Designing a minibinder against an ImmA/IrrE family metallo-endopeptidase from Bacillaceae

Target sequence: MHTTFLEDYVSTLYQNIGIFTPEDINIKIIARRFNILLTFSEIDSFMTNIGPVTCINIDSRLNEIEQREAFFHELCHSLRHVGNQMKLPKSFLDYQEWDAQRFTLYASMPYHMVKTRQWDNPSALQRVFKVPYHLCEKRFNQLANRYHNLSIG

Starting binder: SLKFSEKELEEAIRVAKEMIEFYKKYVEWLEKNPGVDPKILEKAKKILETLLEWLKEFKKMLKEVKAQ

In silico complex, binder last:
């Protein structure tokens, strides 16, 4: 099965910090392993650097499944996106958000975990990985399309 | 637990205080400009609250590092 560079990046990243099974995907533990200060409060989720310290706030008004999605989105900004967002061109900020959406897909349902079986439907992914259905639907379709498009078995 | 040096925490505290002073002035300005969308003021206040919480955490961590 052919994977993308970003998919491989996330899988390698997770394995390097000991995230091997779906049960290991705990956002508080992941934040700690990346040395990120994680808080929850009633404001839209965001990431910022305060000097050398990376800080992520997750919107506490979101349910747990939505909070997991929000965390992966902000984690991408912390790991892959640099510079003052207010000084960057709009097209580059759009690229960063596109990158964060793709990162979220792979961070919530990493390749080294999804490759272990064929998934029957998006709900099967959701029961295991506990992220919003629309992400599970996108991931399921991606995996299904690769299975049908592979000429080498 | 999080791992930061004394110097890293001192810098974070300094930067957090600067951001807090900016947001205090920004909130004050928003309160004096009632034509601005009230959701903007509410968001600014919540950001200020979050910064104050993070400053508290940095100070706690610095105290712990100094006690080692």
């Amino acid at each position: 099965m052919h994977t993308t560079f970003l998919e491989d990046y996330v899988s390698t990243l997770y394995q390097n910090i000991g995230i091997f099974t779906p049960e290991d995907i705990n956002i508080k533990i992941i934040a700690r392993r990346f040395n990120i200060l994680l808080t929850f409060s009633e404001i839209d989720s965001f990431m910022t650097n305060i000097g050398p310290v990376t800080c992520i706030n997750i919107d506490s008004r979101l349910n747990e499944i939505e909070q997991r999605e929000a965390f992966f989105h902000e984690l991408c900004h912390s790991l892959r996106h640099v510079g003052n967002q207010m000084k960057l061109p709009k097209s580059f900020l759009d690229y960063q958000e596109w990158d964060a959406q793709r990162f979220t897909l792979y961070a919530s349902m990493p390749y080294h975990m999804v490759k272990t079986r064929q998934w029957d439907n998006p709900s099967a992914l959701q029961r295991v990985f506990k992220v919003p259905y629309h992400l599970c639907e996108k991931r399921f379709n991606q995996l299904a399309n690769r299975y049908h498009n592979l000429s080498i078995g | 637990s999080l791992k930061f040096s004394e110097k890293e925490l001192e810098e974070a505290i300094r930067v957090a205080k600067e951001m807090i002073e900016f947001y205090k002035k920004y909130v004050e300005w928003l309160e004096k400009n009632p034509g601005v969308d009230p959701k903007i003021l509410e968001k600014a206040k919540k950001i200020l609250e979050t910064l104050l919480e993070w400053l508290k955490e940095f100070k706690k961590m610095l105290k712990e590092v100094k006690a080692q």

All structures here are computed models, so read every effect on binding as a prediction rather than a measurement.

1. Would the S1->L/F4->Y variant outcompete the starting design? Plausibly not; the two are predicted to be evenly matched. In the binder's opening loop, L1 only grazes target R32, as serine did. Y4 keeps phenylalanine's packing against target N35 and V53 and adds a hydrogen bond to the N35 backbone, with no evident benefit. The starting design remains the current lead.

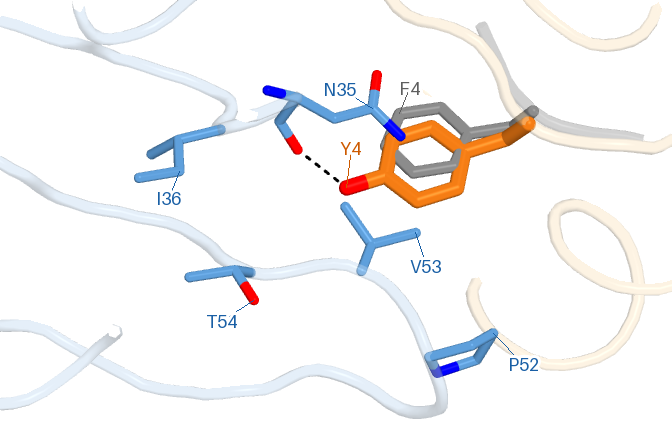
F4->Y near target N35, P52 and V53, with the old side chain gray, the new one orange and target residues blue. These views use one predicted model apiece and draw its polar contacts as dashes; the text counts only contacts that most of the models share.

2. What is the likely effect of E53->K/F58->Y, both in helix 2? Likely a large loss in predicted binding. In the current lead, E53 rests against target T39, and F58 sits among target L37, I50, V53 and C55. The variant has no reliable bound model, so its contacts are unknown. A hydroxyl may be unwelcome in that nonpolar patch, but the charge reversal could also be responsible.

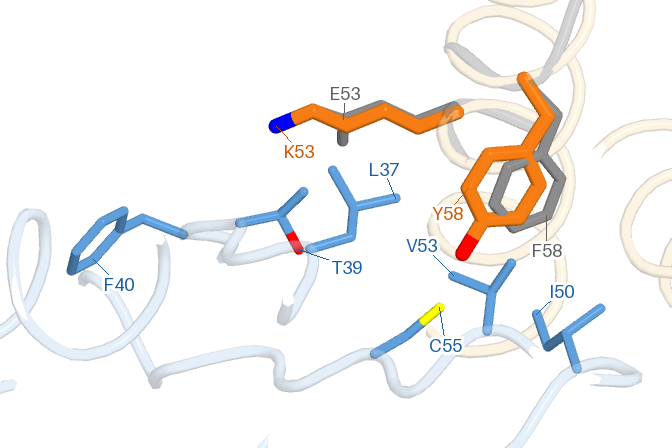
E53->K/F58->Y laid onto the earlier design's pose, near target L37, T39, I50, V53 and C55.

3. Does K3->R/E8->D enhance binding? No, predicted binding is essentially unaltered. Loop residue 3 hydrogen-bonds to target N35 through backbone, an interaction that survives the new side chain. In helix 1, D8 lies against target P52 as glutamate did. Both substitutions preserve charge and contacts, and neither is kept.

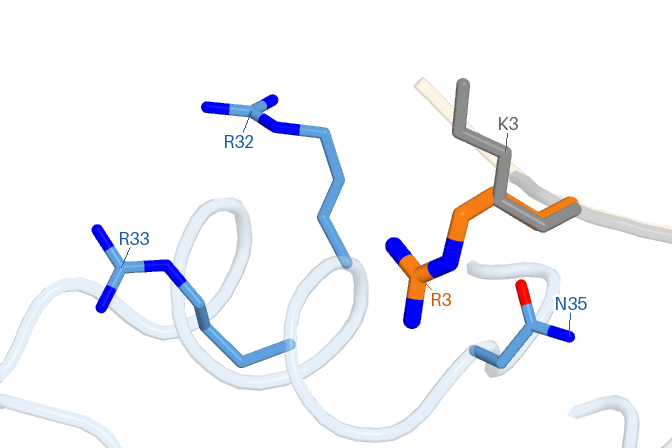
K3->R near target R32, R33 and N35.

4. What would you expect M19->R/T50->V to do to binding strength? Probably strengthen it, according to the models. In helix 1, R19 retains methionine's packing on target I50, while its polar tip adds hydrogen bonds to target T48 and the N49 backbone. In helix 2, T50 packed against target F46 and N57, whereas V50 only brushes these and their neighbors. Binder W54 also loses contact with N57. Either substitution could supply the gain, and this variant becomes the current lead.

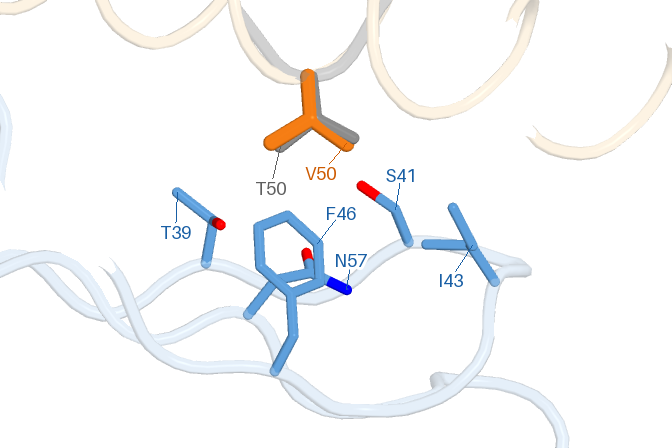
T50->V near target T39, S41, I43, F46 and N57.

5. In short, what is the expected effect of L2->A/E8->Q? It is expected to diminish binding. The binder's L2 packs against target N35, I36 and L37, but alanine merely skims R32 and N35. Q8 still meets target P52. Lost leucine packing is the visible explanation, although removing the charge at position 8 may contribute. The current lead stays.

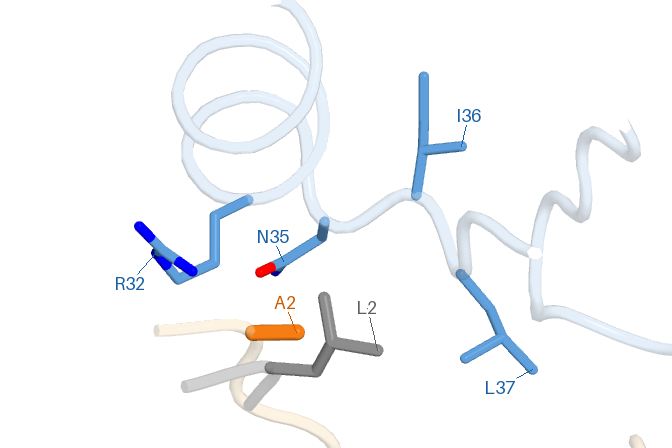
L2->A near target R32, N35, I36 and L37.

6. True or false: the L2->D/K46->E variant binds less tightly than the current lead. True, it is predicted to bind far less tightly. D2 trades leucine's packing for contact with target R32, while E46 in helix 2 stays against target I43. Binder K43 gains a salt bridge to target D44 and binder V50 settles onto I43, but binder I47 and E53 lose their contacts with target I43 and T39. The new ion pair apparently cannot offset these losses.

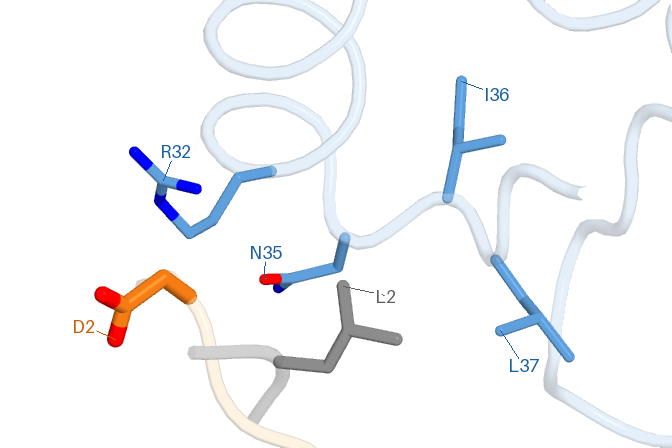
L2->D near target R32, N35, I36 and L37.

7. Would R19->E/K43->R outcompete the current lead? Plausibly not; they look evenly matched in the models. E19 gives up arginine's hydrogen bonds to target T48 and N49 and its packing on I50. In helix 2, R43 packs against target I43, which lysine hardly reached. Either this compensates, or R19's bonds matter less than they appear to. Neither substitution is carried forward.

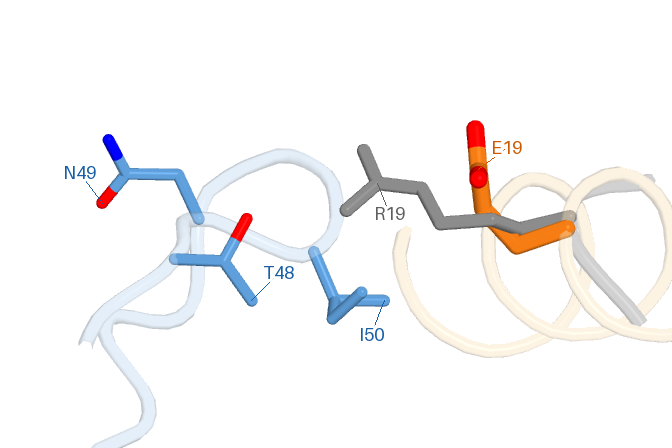
R19->E near target T48, N49 and I50.

8. What is the likely effect of L2->Y/A12->W? Likely a large drop in predicted binding. In the current lead, L2 fits against target N35, I36 and L37, and the small A12 in helix 1 touches target V53. No dependable placement emerges for the variant. Crowding by one or both aromatic rings is a reasonable guess, but there are no contacts to confirm it.

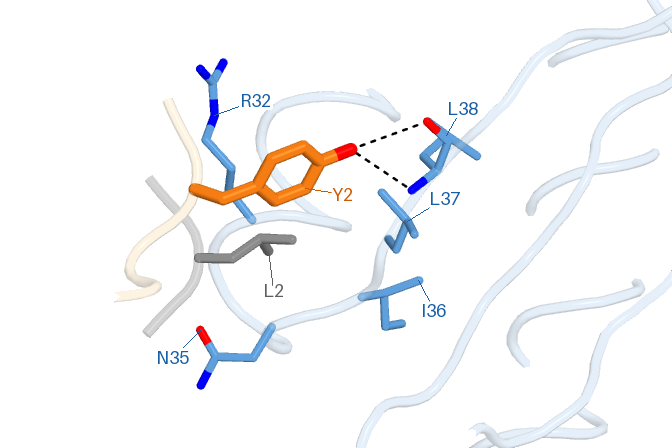
L2->Y near target R32, N35, I36, L37 and L38.

9. Does L2->V/E8->L enhance binding? No, it sharply reduces predicted binding. V2 contacts target R32 in place of N35, I36 and L37, and binder K3 loses its backbone hydrogen bond to N35. L8 stays on target P52, and binder E53 gains a hydrogen bond to target S41. Valine is nonpolar but shorter than leucine and branched closer to the backbone, so it may fail to seat the loop. L8 could share the blame.

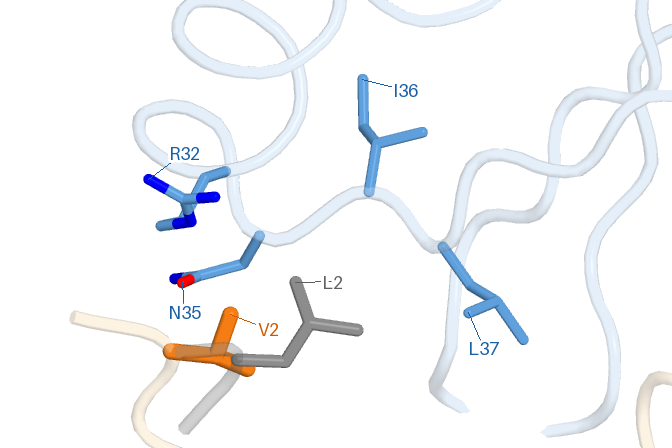
L2->V near target R32, N35, I36 and L37.

10. What would you expect F4->Y/E8->L to do to binding? Probably weaken it, the models suggest. Y4 again packs on target N35 and V53 and hydrogen-bonds to the N35 backbone. L8 still touches target P52, while binder F58 loses contact with target C55. Since Y4 seemed harmless in variant 1, suspicion falls on replacing the acidic E8 with leucine, though its contacts do not show why. The current lead is unchanged.

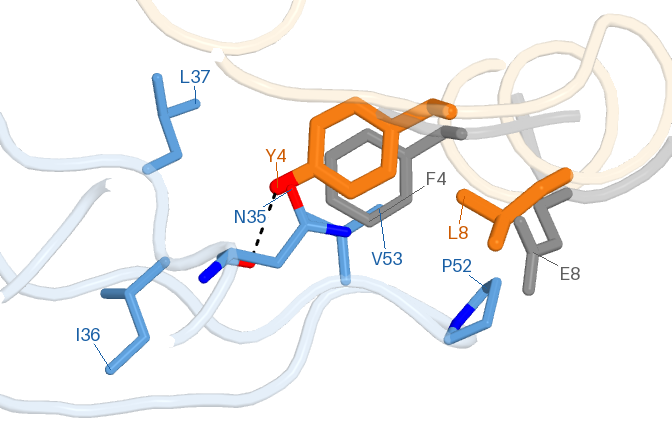
F4->Y/E8->L near target N35, I36, L37, P52 and V53.

11. Briefly, what is the expected effect of W54->Y/K66->R? It is expected to have no real effect on binding. In helix 2, W54 spans target L37, T39, F46, T48, I50 and C55 and hydrogen-bonds to T39. The smaller Y54 loses that bond and the F46 and T48 contacts, and binder F58 slips off C55. Residue 66 has no lasting target contact in either form. Tyrosine seems to cover enough of the patch, but the current lead keeps W54 and K66.

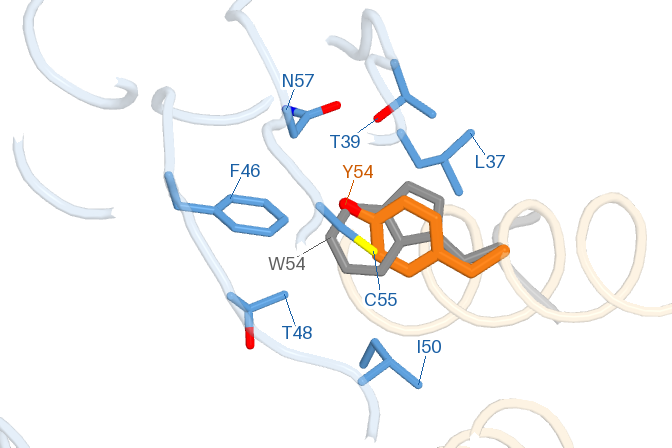
W54->Y near target L37, T39, F46, T48, I50, C55 and N57.

12. True or false: the K3->E/V50->N variant binds less tightly than the current lead. True, its predicted binding is weaker. E3 preserves the backbone hydrogen bond to target N35. Like valine, N50 lightly touches target T39, S41, F46 and N57, but it misses I43, and binder E53 loses its packing on T39. Asparagine may suit this partly nonpolar surface poorly, or the charge reversal at position 3 may be costly.

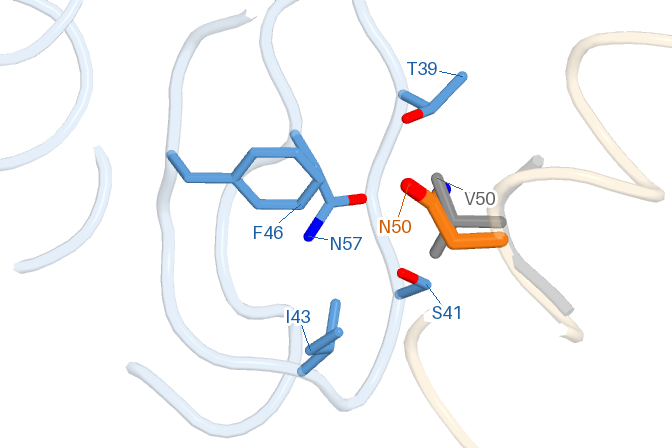
V50->N near target T39, S41, I43, F46 and N57.

13. Would I47->M/E49->G outcompete the current lead? Yes, the models suggest it would. In helix 2, I47 packed only against target I43, while the longer, flexible methionine reaches F46 as well. Neither glutamate nor glycine at position 49 holds a target contact. Broader nonpolar packing is a plausible source of the gain, though M47 is not tested alone. Both substitutions enter the current lead.

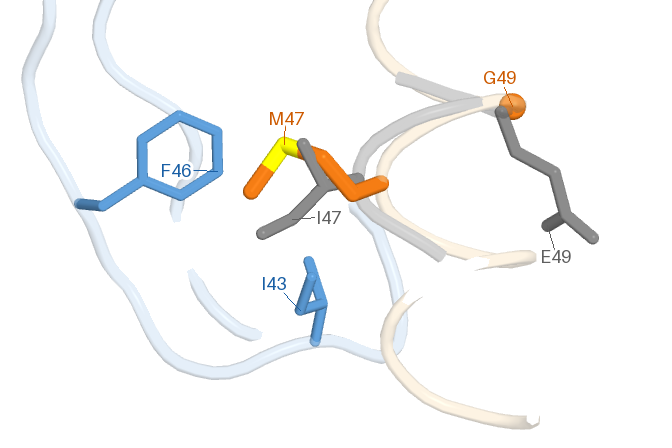
I47->M/E49->G with target I43 and F46.

14. What is the likely effect of F4->N/E8->F? Likely a large loss in predicted binding. N4 abandons phenylalanine's packing on target N35 and V53, and binder L2 also comes away from target N35, I36 and L37. F8 maintains contact with target P52. The ring at position 4 may therefore help position the whole opening loop, although the loss of E8 could add to the damage.

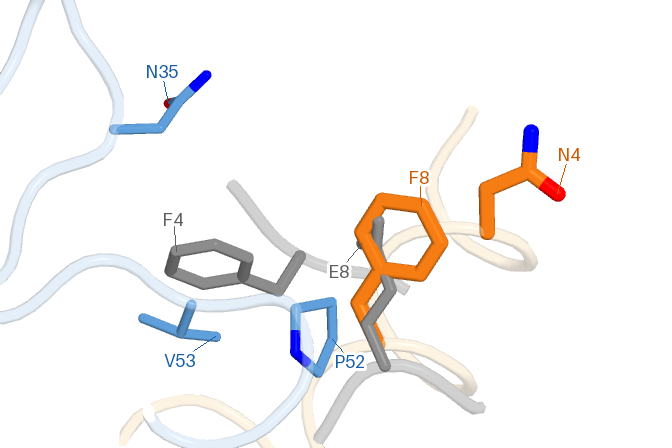
F4->N/E8->F near target N35, P52 and V53.

15. Does V36->I/K39->A enhance binding? No, it leaves predicted binding about the same. Binder position 36 lies in the loop between the helices and position 39 in helix 2. Neither makes steady contact with the target before or after substitution, and the current lead stays as it is.

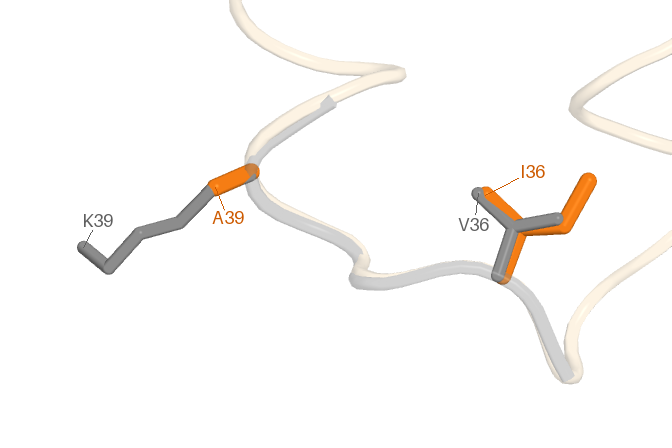
V36->I/K39->A, with no target residue close enough to be drawn.

16. What would you expect E8->R/R19->F to do to binding? Probably weaken it, going by the models. R8 keeps the contact with target P52 and adds a hydrogen bond to its backbone. F19 packs on target I50 but cannot form arginine's bonds to T48 and N49. Variant 7 lost those bonds without a net penalty, so the charge reversal at position 8 or the bulky ring at 19 may matter more. Neither is retained.

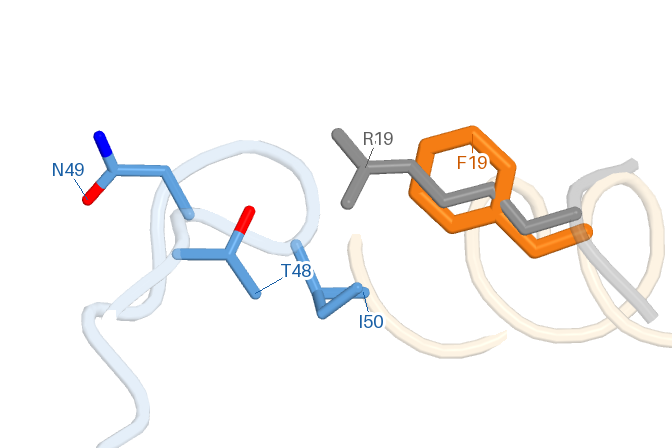
R19->F near target T48, N49 and I50.

17. In short, what is the expected effect of K7->A/Y26->R? It is expected to enhance binding. Both positions lie in helix 1, and neither the old nor the new residues hold any target contact, so the interface does not explain the gain. An indirect effect on the binder's fold is possible, since alanine and arginine both suit helices. This variant becomes the current lead.

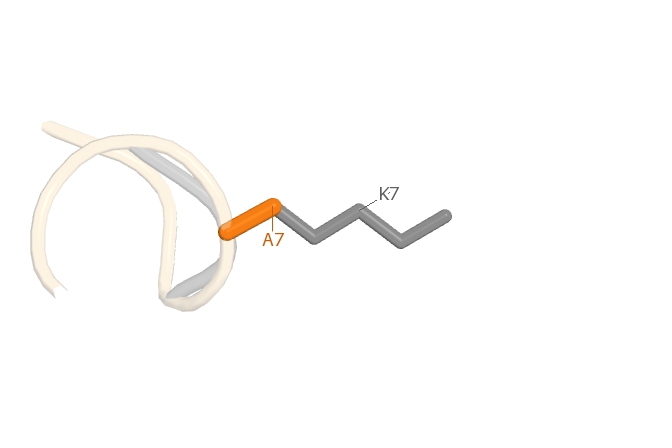
K7->A, with no target residue near enough to be drawn.

18. True or false: the L2->F/A16->Y variant binds less tightly than the current lead. True, it is predicted to bind much less tightly. Phenylalanine replaces the leucine lying against target N35, I36 and L37, and tyrosine replaces a helix 1 alanine that just reaches target I50. The variant cannot be placed on the target with confidence. As in variant 8, the rings may be too large, but the two effects cannot be separated.

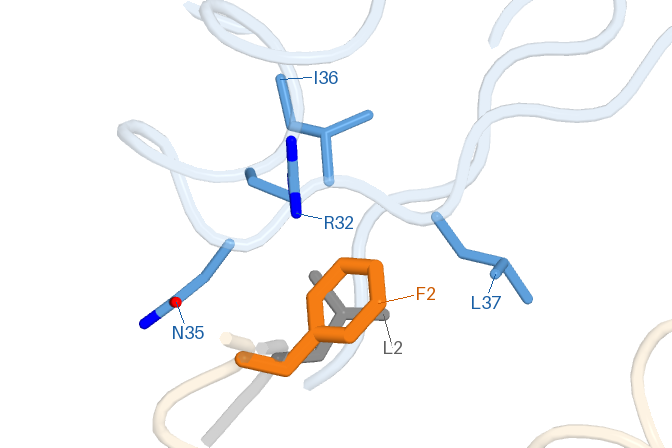
L2->F near target R32, N35, I36 and L37.

19. Would K3->R/E11->F outcompete the current lead? Plausibly not; their predicted binding is about equal. R3 again preserves the backbone hydrogen bond to target N35. In helix 1, F11 extends glutamate's contact with target P52 to G51, while binder A12 loses its contact with target V53. The two shifts may cancel, and neither substitution is kept.

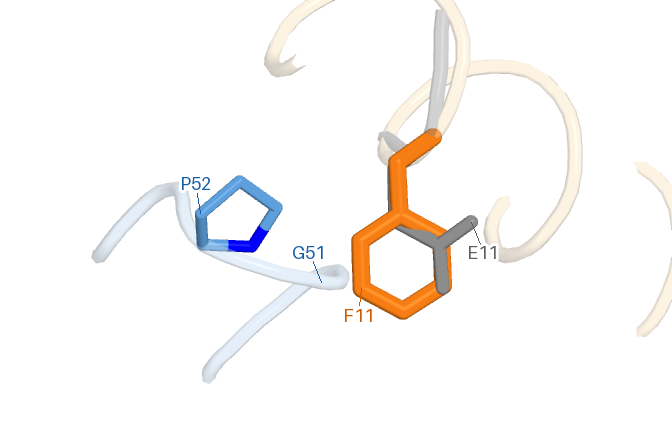
E11->F near target G51 and P52.

The best design overall is variant 17, which carries K7->A/M19->R/Y26->R/I47->M/E49->G/T50->V. It has a confidently modeled interface and is predicted to bind far better than the starting design.

Final binder: SLKFSEAELEEAIRVAKERIEFYKKRVEWLEKNPGVDPKILEKAKKMLGVLLEWLKEFKKMLKEVKAQ

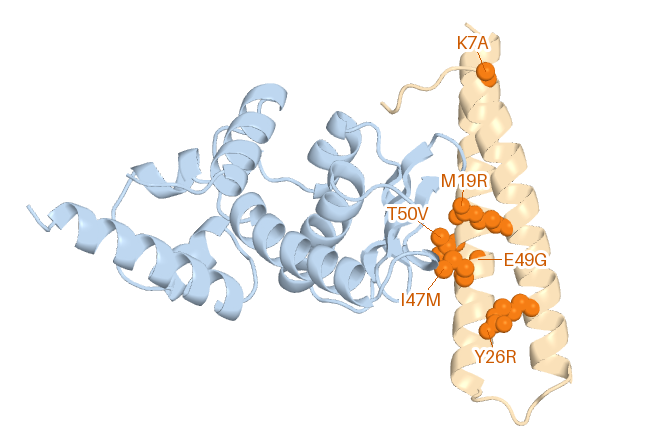
The final complex, with the target pale blue, the binder pale orange and side chains that differ from the start as orange spheres.

The predictions favor nonpolar coverage of the target's strands, supported by a well-seated opening loop. In that loop, they favor leucine at binder position 2 against target N35, I36 and L37, and an aromatic ring at position 4 against N35 and V53. Every variant replacing L2 fares worse, though each also carries another substitution. Position 3 bonds through the backbone and accepts lysine or arginine.

Along helix 1, the models favor an acidic residue at position 8 beside target P52, and small side chains at 12 and 16 facing V53 and I50, with V15 also resting on I50. R19 offers hydrogen bonds to target T48 and N49 but appears replaceable. In helix 2, they favor tryptophan or tyrosine at 54 and phenylalanine at 58 over target L37, I50 and C55, methionine at 47 across I43 and F46, and valine at 50. Binder E53 rests on target T39, while K46 packs against target E42 and I43 and bonds to the E42 backbone, despite the like charge of target R61 nearby.

The predictions argue against reshaping L2, removing the ring at 4, dropping the acid at 8, placing bulky rings at 12 or 16, or combining K53 with Y58. They also caution against giving up close-fitting nonpolar contacts for an extra hydrogen bond or salt bridge.